Biochemist: The target is wound-induced proteinase inhibitor 1: MESKFAHIIVFFLLATSFETLMARKEIDGPEVIELLKEFDSNLMCEGKQMWPELIGVPTKLAKEIIEKENPSITNIPILLSGSPITLDYLCDRVRLFDNILGFVVQMPVVT

The starting nanobody is: EVQLVESGGGLVQPGGSLRLSCAASGFTFSLVSLSWVRQAPGKGLEWIGRIDRDGSTKYNPSLKSLVTISRDNSKNTLYLQMNSLRAEDTATYYCATILFDPEELRKKIYWGQGTTVTVSS

Structural biologist: Every structure and outcome here comes from comparing computed models of the complex, and none is measured.

Biochemist: Numbering each chain sequentially, the first step is Leu99→Phe in the binder's CDR3. What happens?

Structural biologist: Predicted affinity falls. A branched aliphatic side chain becomes a larger aromatic one, but neither version is placed reliably on the target, so contacts can't explain the loss.

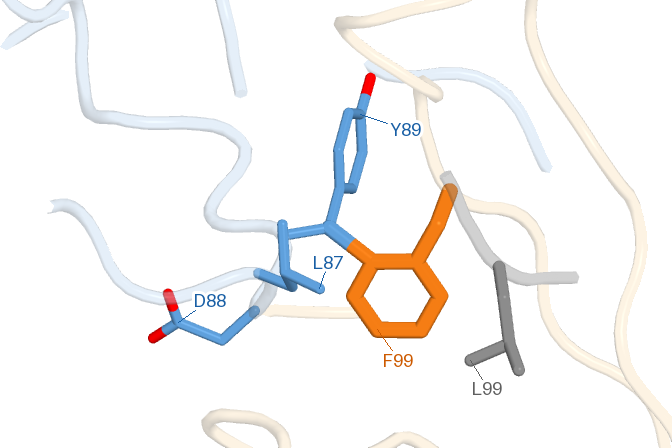
Binder Leu99→Phe with target Leu87, Asp88 and Tyr89; close-ups show the old side chain in gray, the new in orange and target residues in blue. Only one of the repeated predictions is pictured each time, with dashes for its possible hydrogen bonds; the text goes by what most predictions agree on, which may be fewer bonds.

Biochemist: What about Ile109→Arg, also in CDR3?

Structural biologist: It underperforms the start in silico. Trading a compact hydrophobe for a long, charged side chain may remove useful nonpolar surface, though both binding modes are too uncertain to tell.

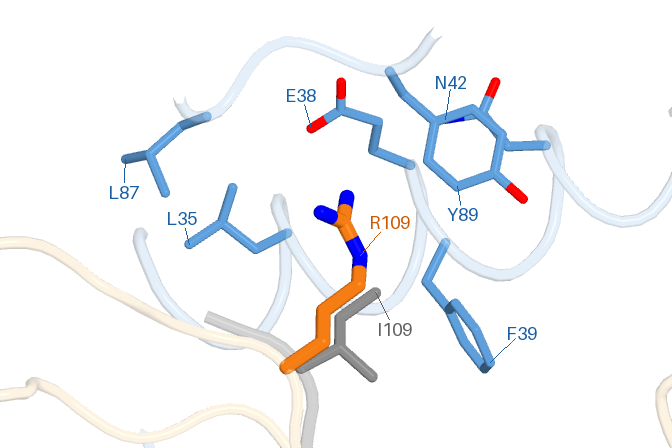
Ile109→Arg, with the old binder laid onto the new pose, showing target Leu35, Glu38, Phe39 and Asn42.

Biochemist: And Arg50→Phe in CDR2 together with Glu104→Val in CDR3?

Structural biologist: Predicted affinity is essentially unchanged. Two charged residues turn hydrophobic without giving the nanobody a definite position, and the start remains the current lead.

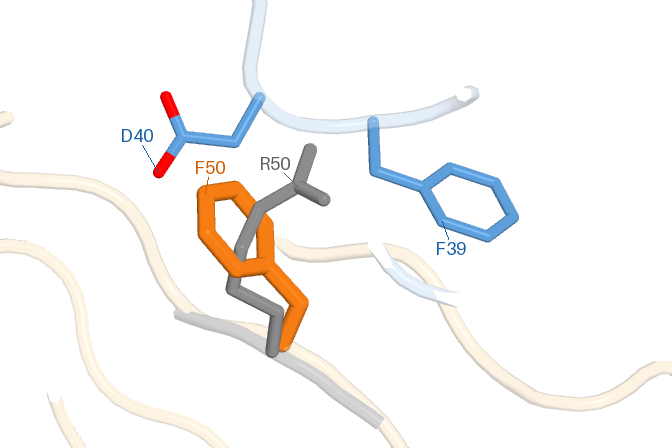
Arg50→Phe, with the old binder laid onto the new pose, showing target Phe39 and Asp40.

Biochemist: How does Arg53→Phe in CDR2 fare?

Structural biologist: By the model, it is less likely to bind. A flexible cation gives way to a rigid ring, but with no dependable complex I can't name a lost interaction.

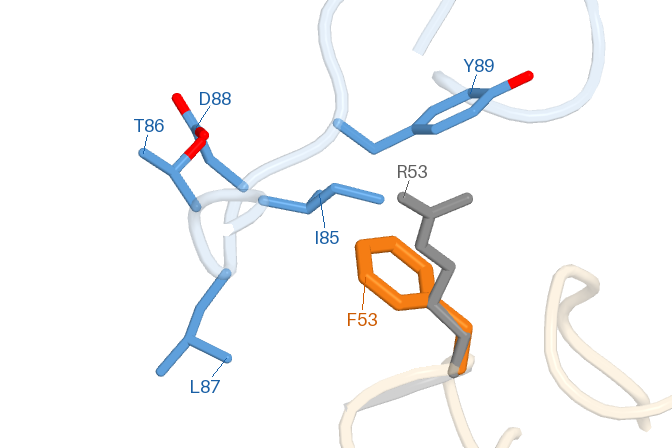
Arg53→Phe, with the old binder laid onto the new pose, showing target Ile85 through Tyr89.

Biochemist: And at its neighbor, Asp52→Ser?

Structural biologist: Predicted affinity drops. Serine keeps this CDR2 position small and polar while removing its charge. The docking stays unresolved, and so does the cause.

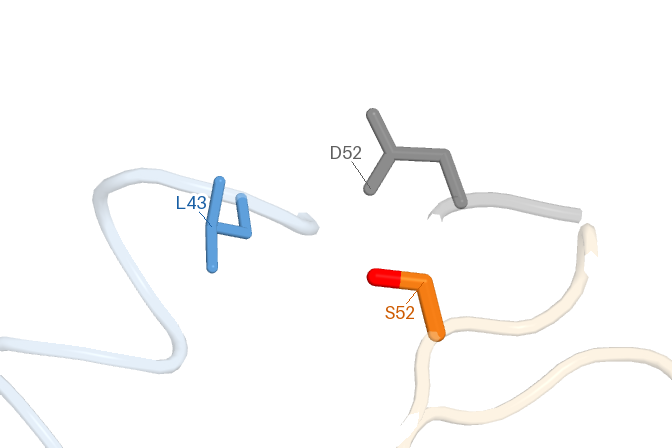
Asp52→Ser, shown with target Leu43.

Biochemist: Suppose Asp52→Ile comes with Leu31→Ile in CDR1.

Structural biologist: That pair underperforms in silico. Both variants that replace binder Asp52 lose ground, which may mean the aspartate is useful, but this one carries another mutation and has no trustworthy geometry.

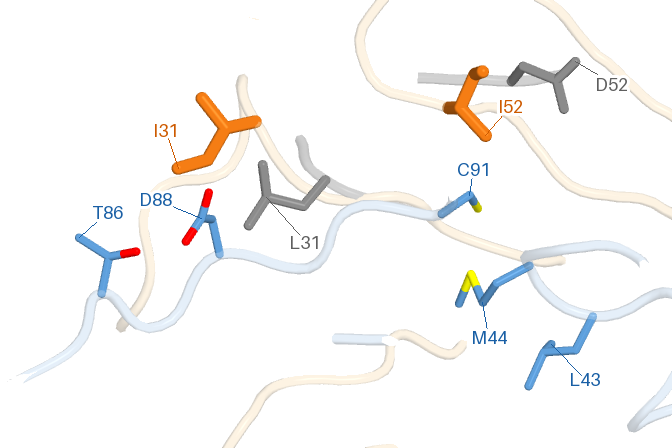
Leu31→Ile and Asp52→Ile, shown with target Leu43, Met44, Thr86, Asp88 and Cys91.

Biochemist: Back in CDR3, what do Leu99→Tyr and Glu103→Val do?

Structural biologist: They lower predicted affinity, so the start is still the current lead. An aromatic at binder position 99 again accompanies a loss, although removing the glutamate could also matter, and the placement remains uncertain.

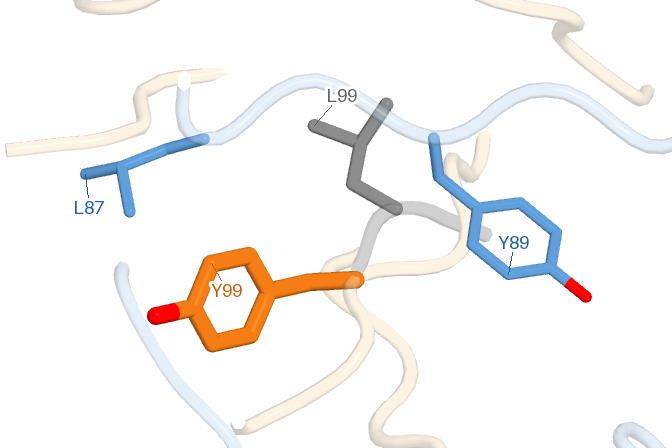
Leu99→Tyr, shown with target Leu87 and Tyr89.

Biochemist: What comes of Ile98→Leu in CDR3?

Structural biologist: Predicted affinity rises sharply, and this becomes the current lead. The model now docks the nanobody with confidence, setting its Leu98 against target Asp40, Asn42, Leu43 and Tyr89. Leucine has the same volume as isoleucine but branches one carbon farther from the backbone. I infer that this shape fits better where the target's helical residues 42 and 43 meet the loop bearing Tyr89.

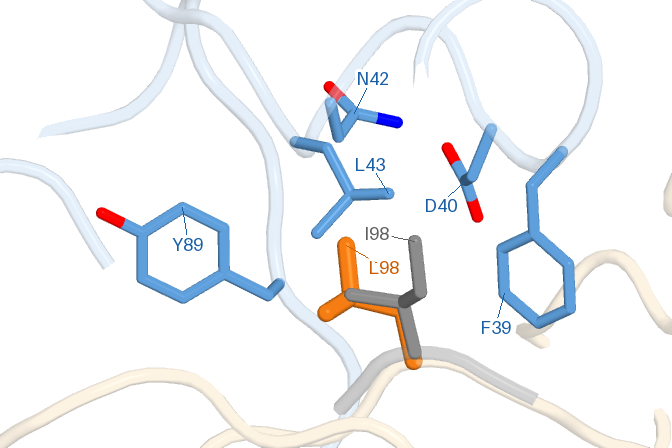
Ile98→Leu, with the old binder laid onto the new pose, showing target Phe39, Asp40, Asn42, Leu43 and Tyr89.

Biochemist: With Leu98 carried forward, the next step is Glu104→Gly plus Lys107→Arg in CDR3. How does it compare?

Structural biologist: It is far less likely to bind, by the model. In the current lead, binder Glu104 only grazes target Phe12, while binder Lys107 hydrogen-bonds to the backbone of target Asn42 and Leu43 and rests against Leu43 and Tyr89. The variant loses its defined placement. Glycine might loosen the loop, or arginine's broader tip might fit poorly; the two effects aren't separated.

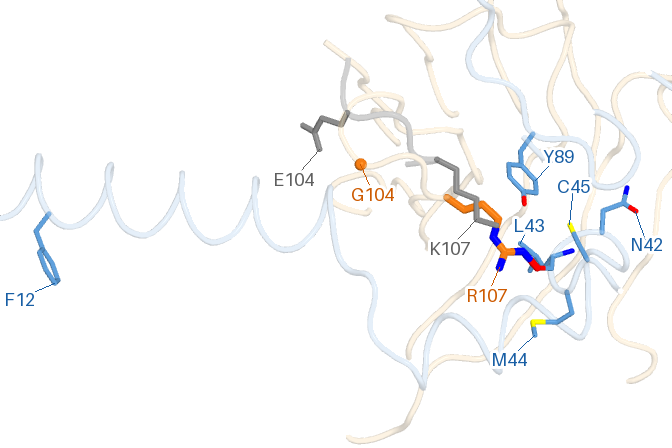
Lys107→Arg and Glu104→Gly, shown with target Phe12, Asn42, Leu43 and Tyr89.

Biochemist: And Pro102→Val with Lys107→Trp, in the same loop?

Structural biologist: Predicted affinity falls steeply. Binder Pro102 lies against target Leu87 in the current lead, but in the variant the whole arrangement is in doubt. Valine lacks proline's backbone restraint, and tryptophan brings a bulky ring where the lysine meets target Leu43 and Tyr89. Either could be responsible.

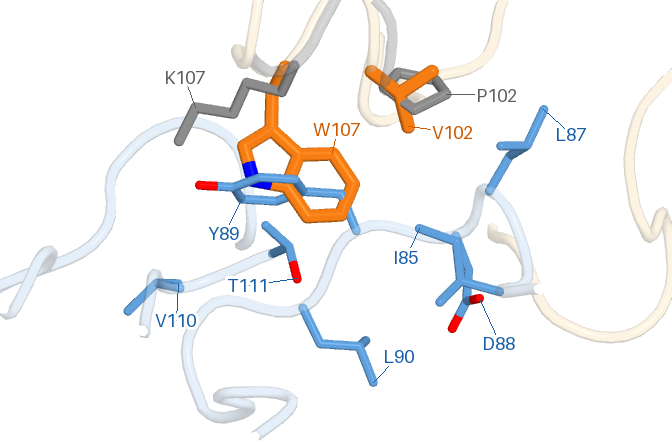
Lys107→Trp and Pro102→Val, laid onto the earlier design's pose, with target Ile85, Leu87, Asp88 and Tyr89.

Biochemist: What about Thr97→Ile, near the beginning of CDR3?

Structural biologist: It underperforms badly in silico. Binder Thr97 makes only glancing contact with target Phe39, yet isoleucine leaves no convincing complex. That contact hardly explains so large a loss. Perhaps threonine's hydroxyl or smaller size helps shape the loop beside binder Leu98.

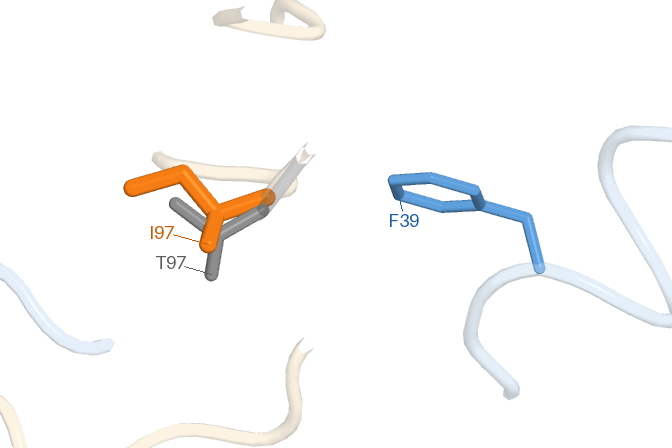
Thr97→Ile, laid onto the earlier design's pose, with target Phe39.

Biochemist: Next, Leu31→Lys in CDR1 and Arg106→Met in CDR3?

Structural biologist: The model makes binding much less likely. Binder Leu31 sits against target Thr86 and Asp88, whereas binder Arg106 has no consistent partner on the target. A lysine might seem a natural match for Asp88, but no reliable docking emerges. Lost leucine packing is a plausible cause, though the arginine could matter indirectly.

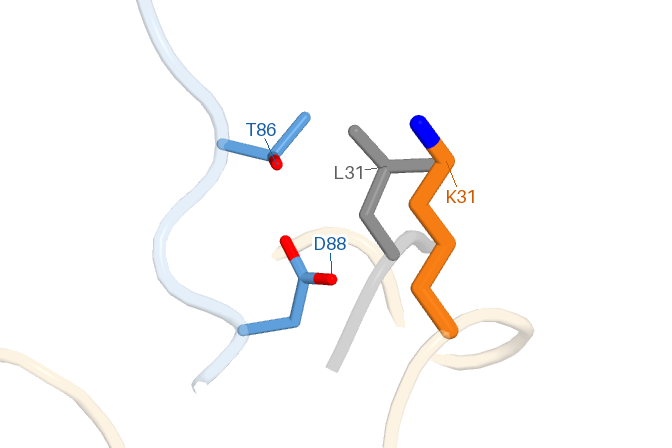
Leu31→Lys, shown with target Thr86 and Asp88.

Biochemist: What do Ala96→Leu and Ile109→Thr in CDR3 give?

Structural biologist: A large fall in predicted affinity. Binder Ala96 and Ile109 both lean on target Phe39, and Ile109 also reaches target Leu13 and Leu43. The variant has no settled orientation. Leucine may crowd the phenylalanine, while the smaller, polar threonine may cover that hydrophobic patch poorly, but neither mutation is tested alone.

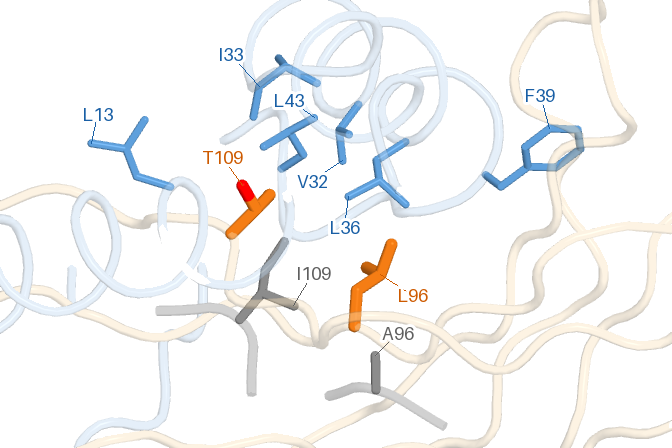
Ile109→Thr and Ala96→Leu, shown with target Leu13, Leu36, Phe39 and Leu43.

Biochemist: What does Leu31→Asp in CDR1 do by itself?

Structural biologist: Predicted affinity plunges, and the binding mode becomes uncertain. This isolates binder position 31. Aspartate removes the nonpolar surface that meets target Thr86 and Asp88, and would put a negative charge near Asp88. Together with the lysine variant, it suggests that this spot prefers hydrophobic packing to either charge. The current lead is still the design with Ile98→Leu alone.

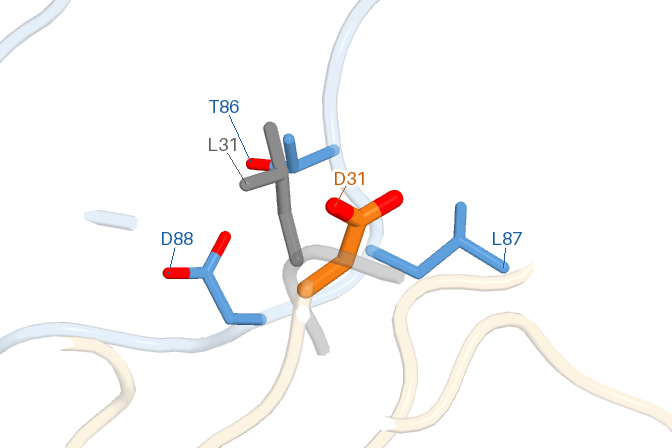
Leu31→Asp, shown with target Thr86, Leu87 and Asp88.

Biochemist: How about Ser35→Tyr in CDR1?

Structural biologist: It underperforms the current lead in silico. Binder Ser35 touches target Phe39 and hydrogen-bonds to its backbone. Tyrosine instead contacts target Leu36 and Asp40, with a hydrogen bond to Asp40, and the nanobody shifts. Binder Arg50 loses its hydrogen bond to the backbone of target Glu38, binder Lys58 loses its salt bridge to that glutamate, and binder Ala96 comes off Phe39. The larger ring apparently costs more elsewhere than it gains locally.

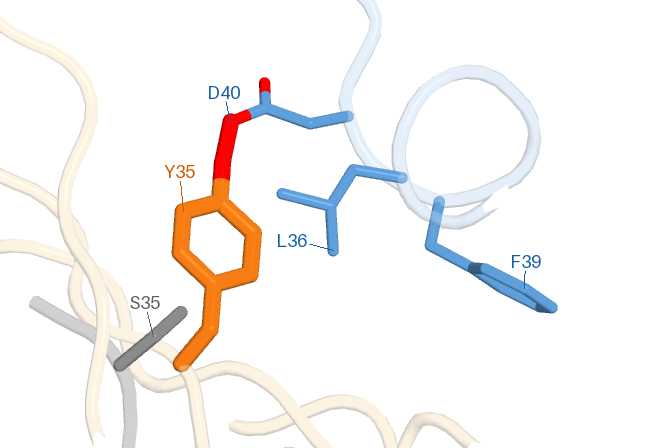
Ser35→Tyr, shown with target Leu36, Phe39 and Asp40.

Biochemist: And Phe100→Lys in CDR3?

Structural biologist: That variant is far less likely to bind, according to the model. Binder Phe100 nestles against target Ile85, Tyr89 and Thr111, and its backbone hydrogen-bonds to that of target Leu87. With lysine, the complex is no longer well defined. Lysine could make the same backbone bond, so the ring's packing is probably what it fails to replace.

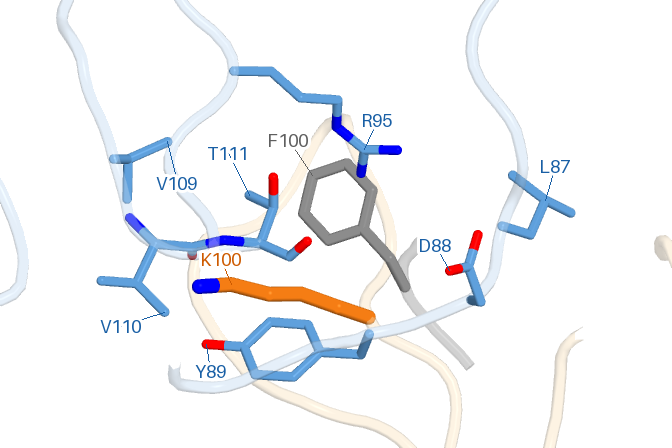
Phe100→Lys, laid onto the earlier design's pose, with target Leu87, Tyr89, Val109 and Thr111.

Biochemist: What happens with Thr28→Gln in CDR1 and Lys107→Pro in CDR3?

Structural biologist: Predicted affinity rises greatly, making this the current lead. Binder Thr28 only brushes target Thr86; the longer glutamine rests on it and hydrogen-bonds to the backbone of target Leu87. Proline gives up the lysine's hydrogen bonds to target Asn42 and Leu43, keeping only the contact with Tyr89. The nanobody repositions, and its Phe100 gains a contact with target Val109.

The lysine's bonds therefore seem dispensable in this setting, so their loss alone may not explain the arginine and tryptophan variants. Glutamine's reach, a loop stiffened by proline, or both could account for the gain.

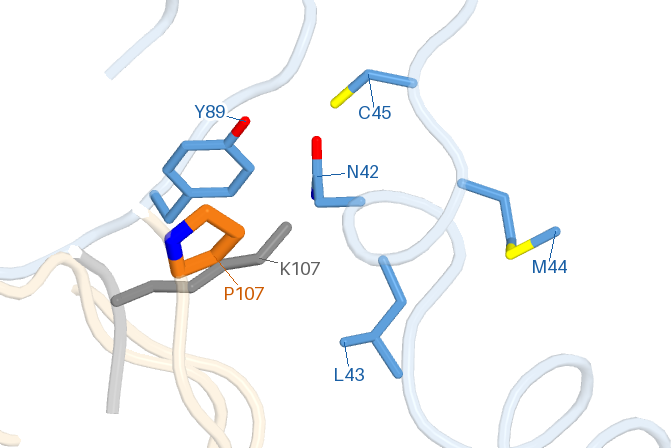
Lys107→Pro, shown with target Asn42, Leu43 and Tyr89.

Biochemist: Which design is best overall?

Structural biologist: The one carrying Thr28→Gln, Ile98→Leu and Lys107→Pro. It far outperforms the start in silico, with a confidently modelled interface.

Its sequence is: EVQLVESGGGLVQPGGSLRLSCAASGFQFSLVSLSWVRQAPGKGLEWIGRIDRDGSTKYNPSLKSLVTISRDNSKNTLYLQMNSLRAEDTATYYCATLLFDPEELRPKIYWGQGTTVTVSS

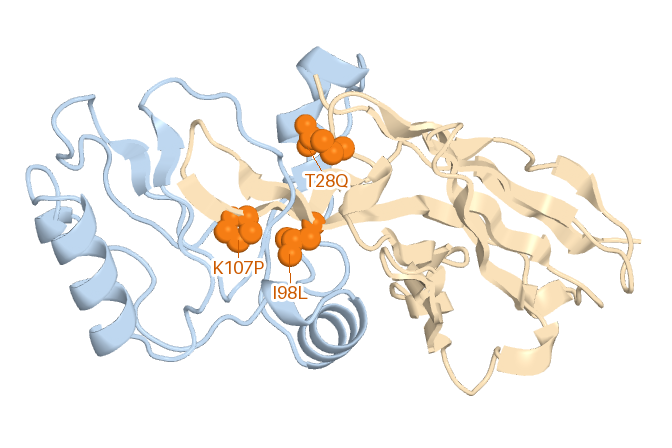
The whole final complex, with the target pale blue, the binder pale orange and the side chains that differ from the start as orange spheres.

Biochemist: So what does this target want from a binder?

Structural biologist: The predictions favor closely fitted, mostly nonpolar side chains across two neighboring surfaces. On the helical one, binder Ser35, Ala96 and Ile109 surround target Phe39, and framework Trp47 covers target Leu35 and Glu38. Basic binder residues Arg50 and Lys58 supply polar links to that glutamate. Leucine at binder position 98, strongly preferred over isoleucine, bridges this region to target Tyr89.

Along the target loop from Ile85 to Tyr89, they favor an aromatic binder Phe100 and an aliphatic Leu31, with binder Phe27, Leu99 and Pro102 gathered around target Leu87. Binder Gln28 and Pro107 are favored as a pair.

They argue against charge at binder positions 31 and 100, a bulky ring at 35 and isoleucine at 97. More tentatively, they discourage aromatics at 99, replacing Asp52 or Arg53, extra bulk at 96 and polar side chains at 109.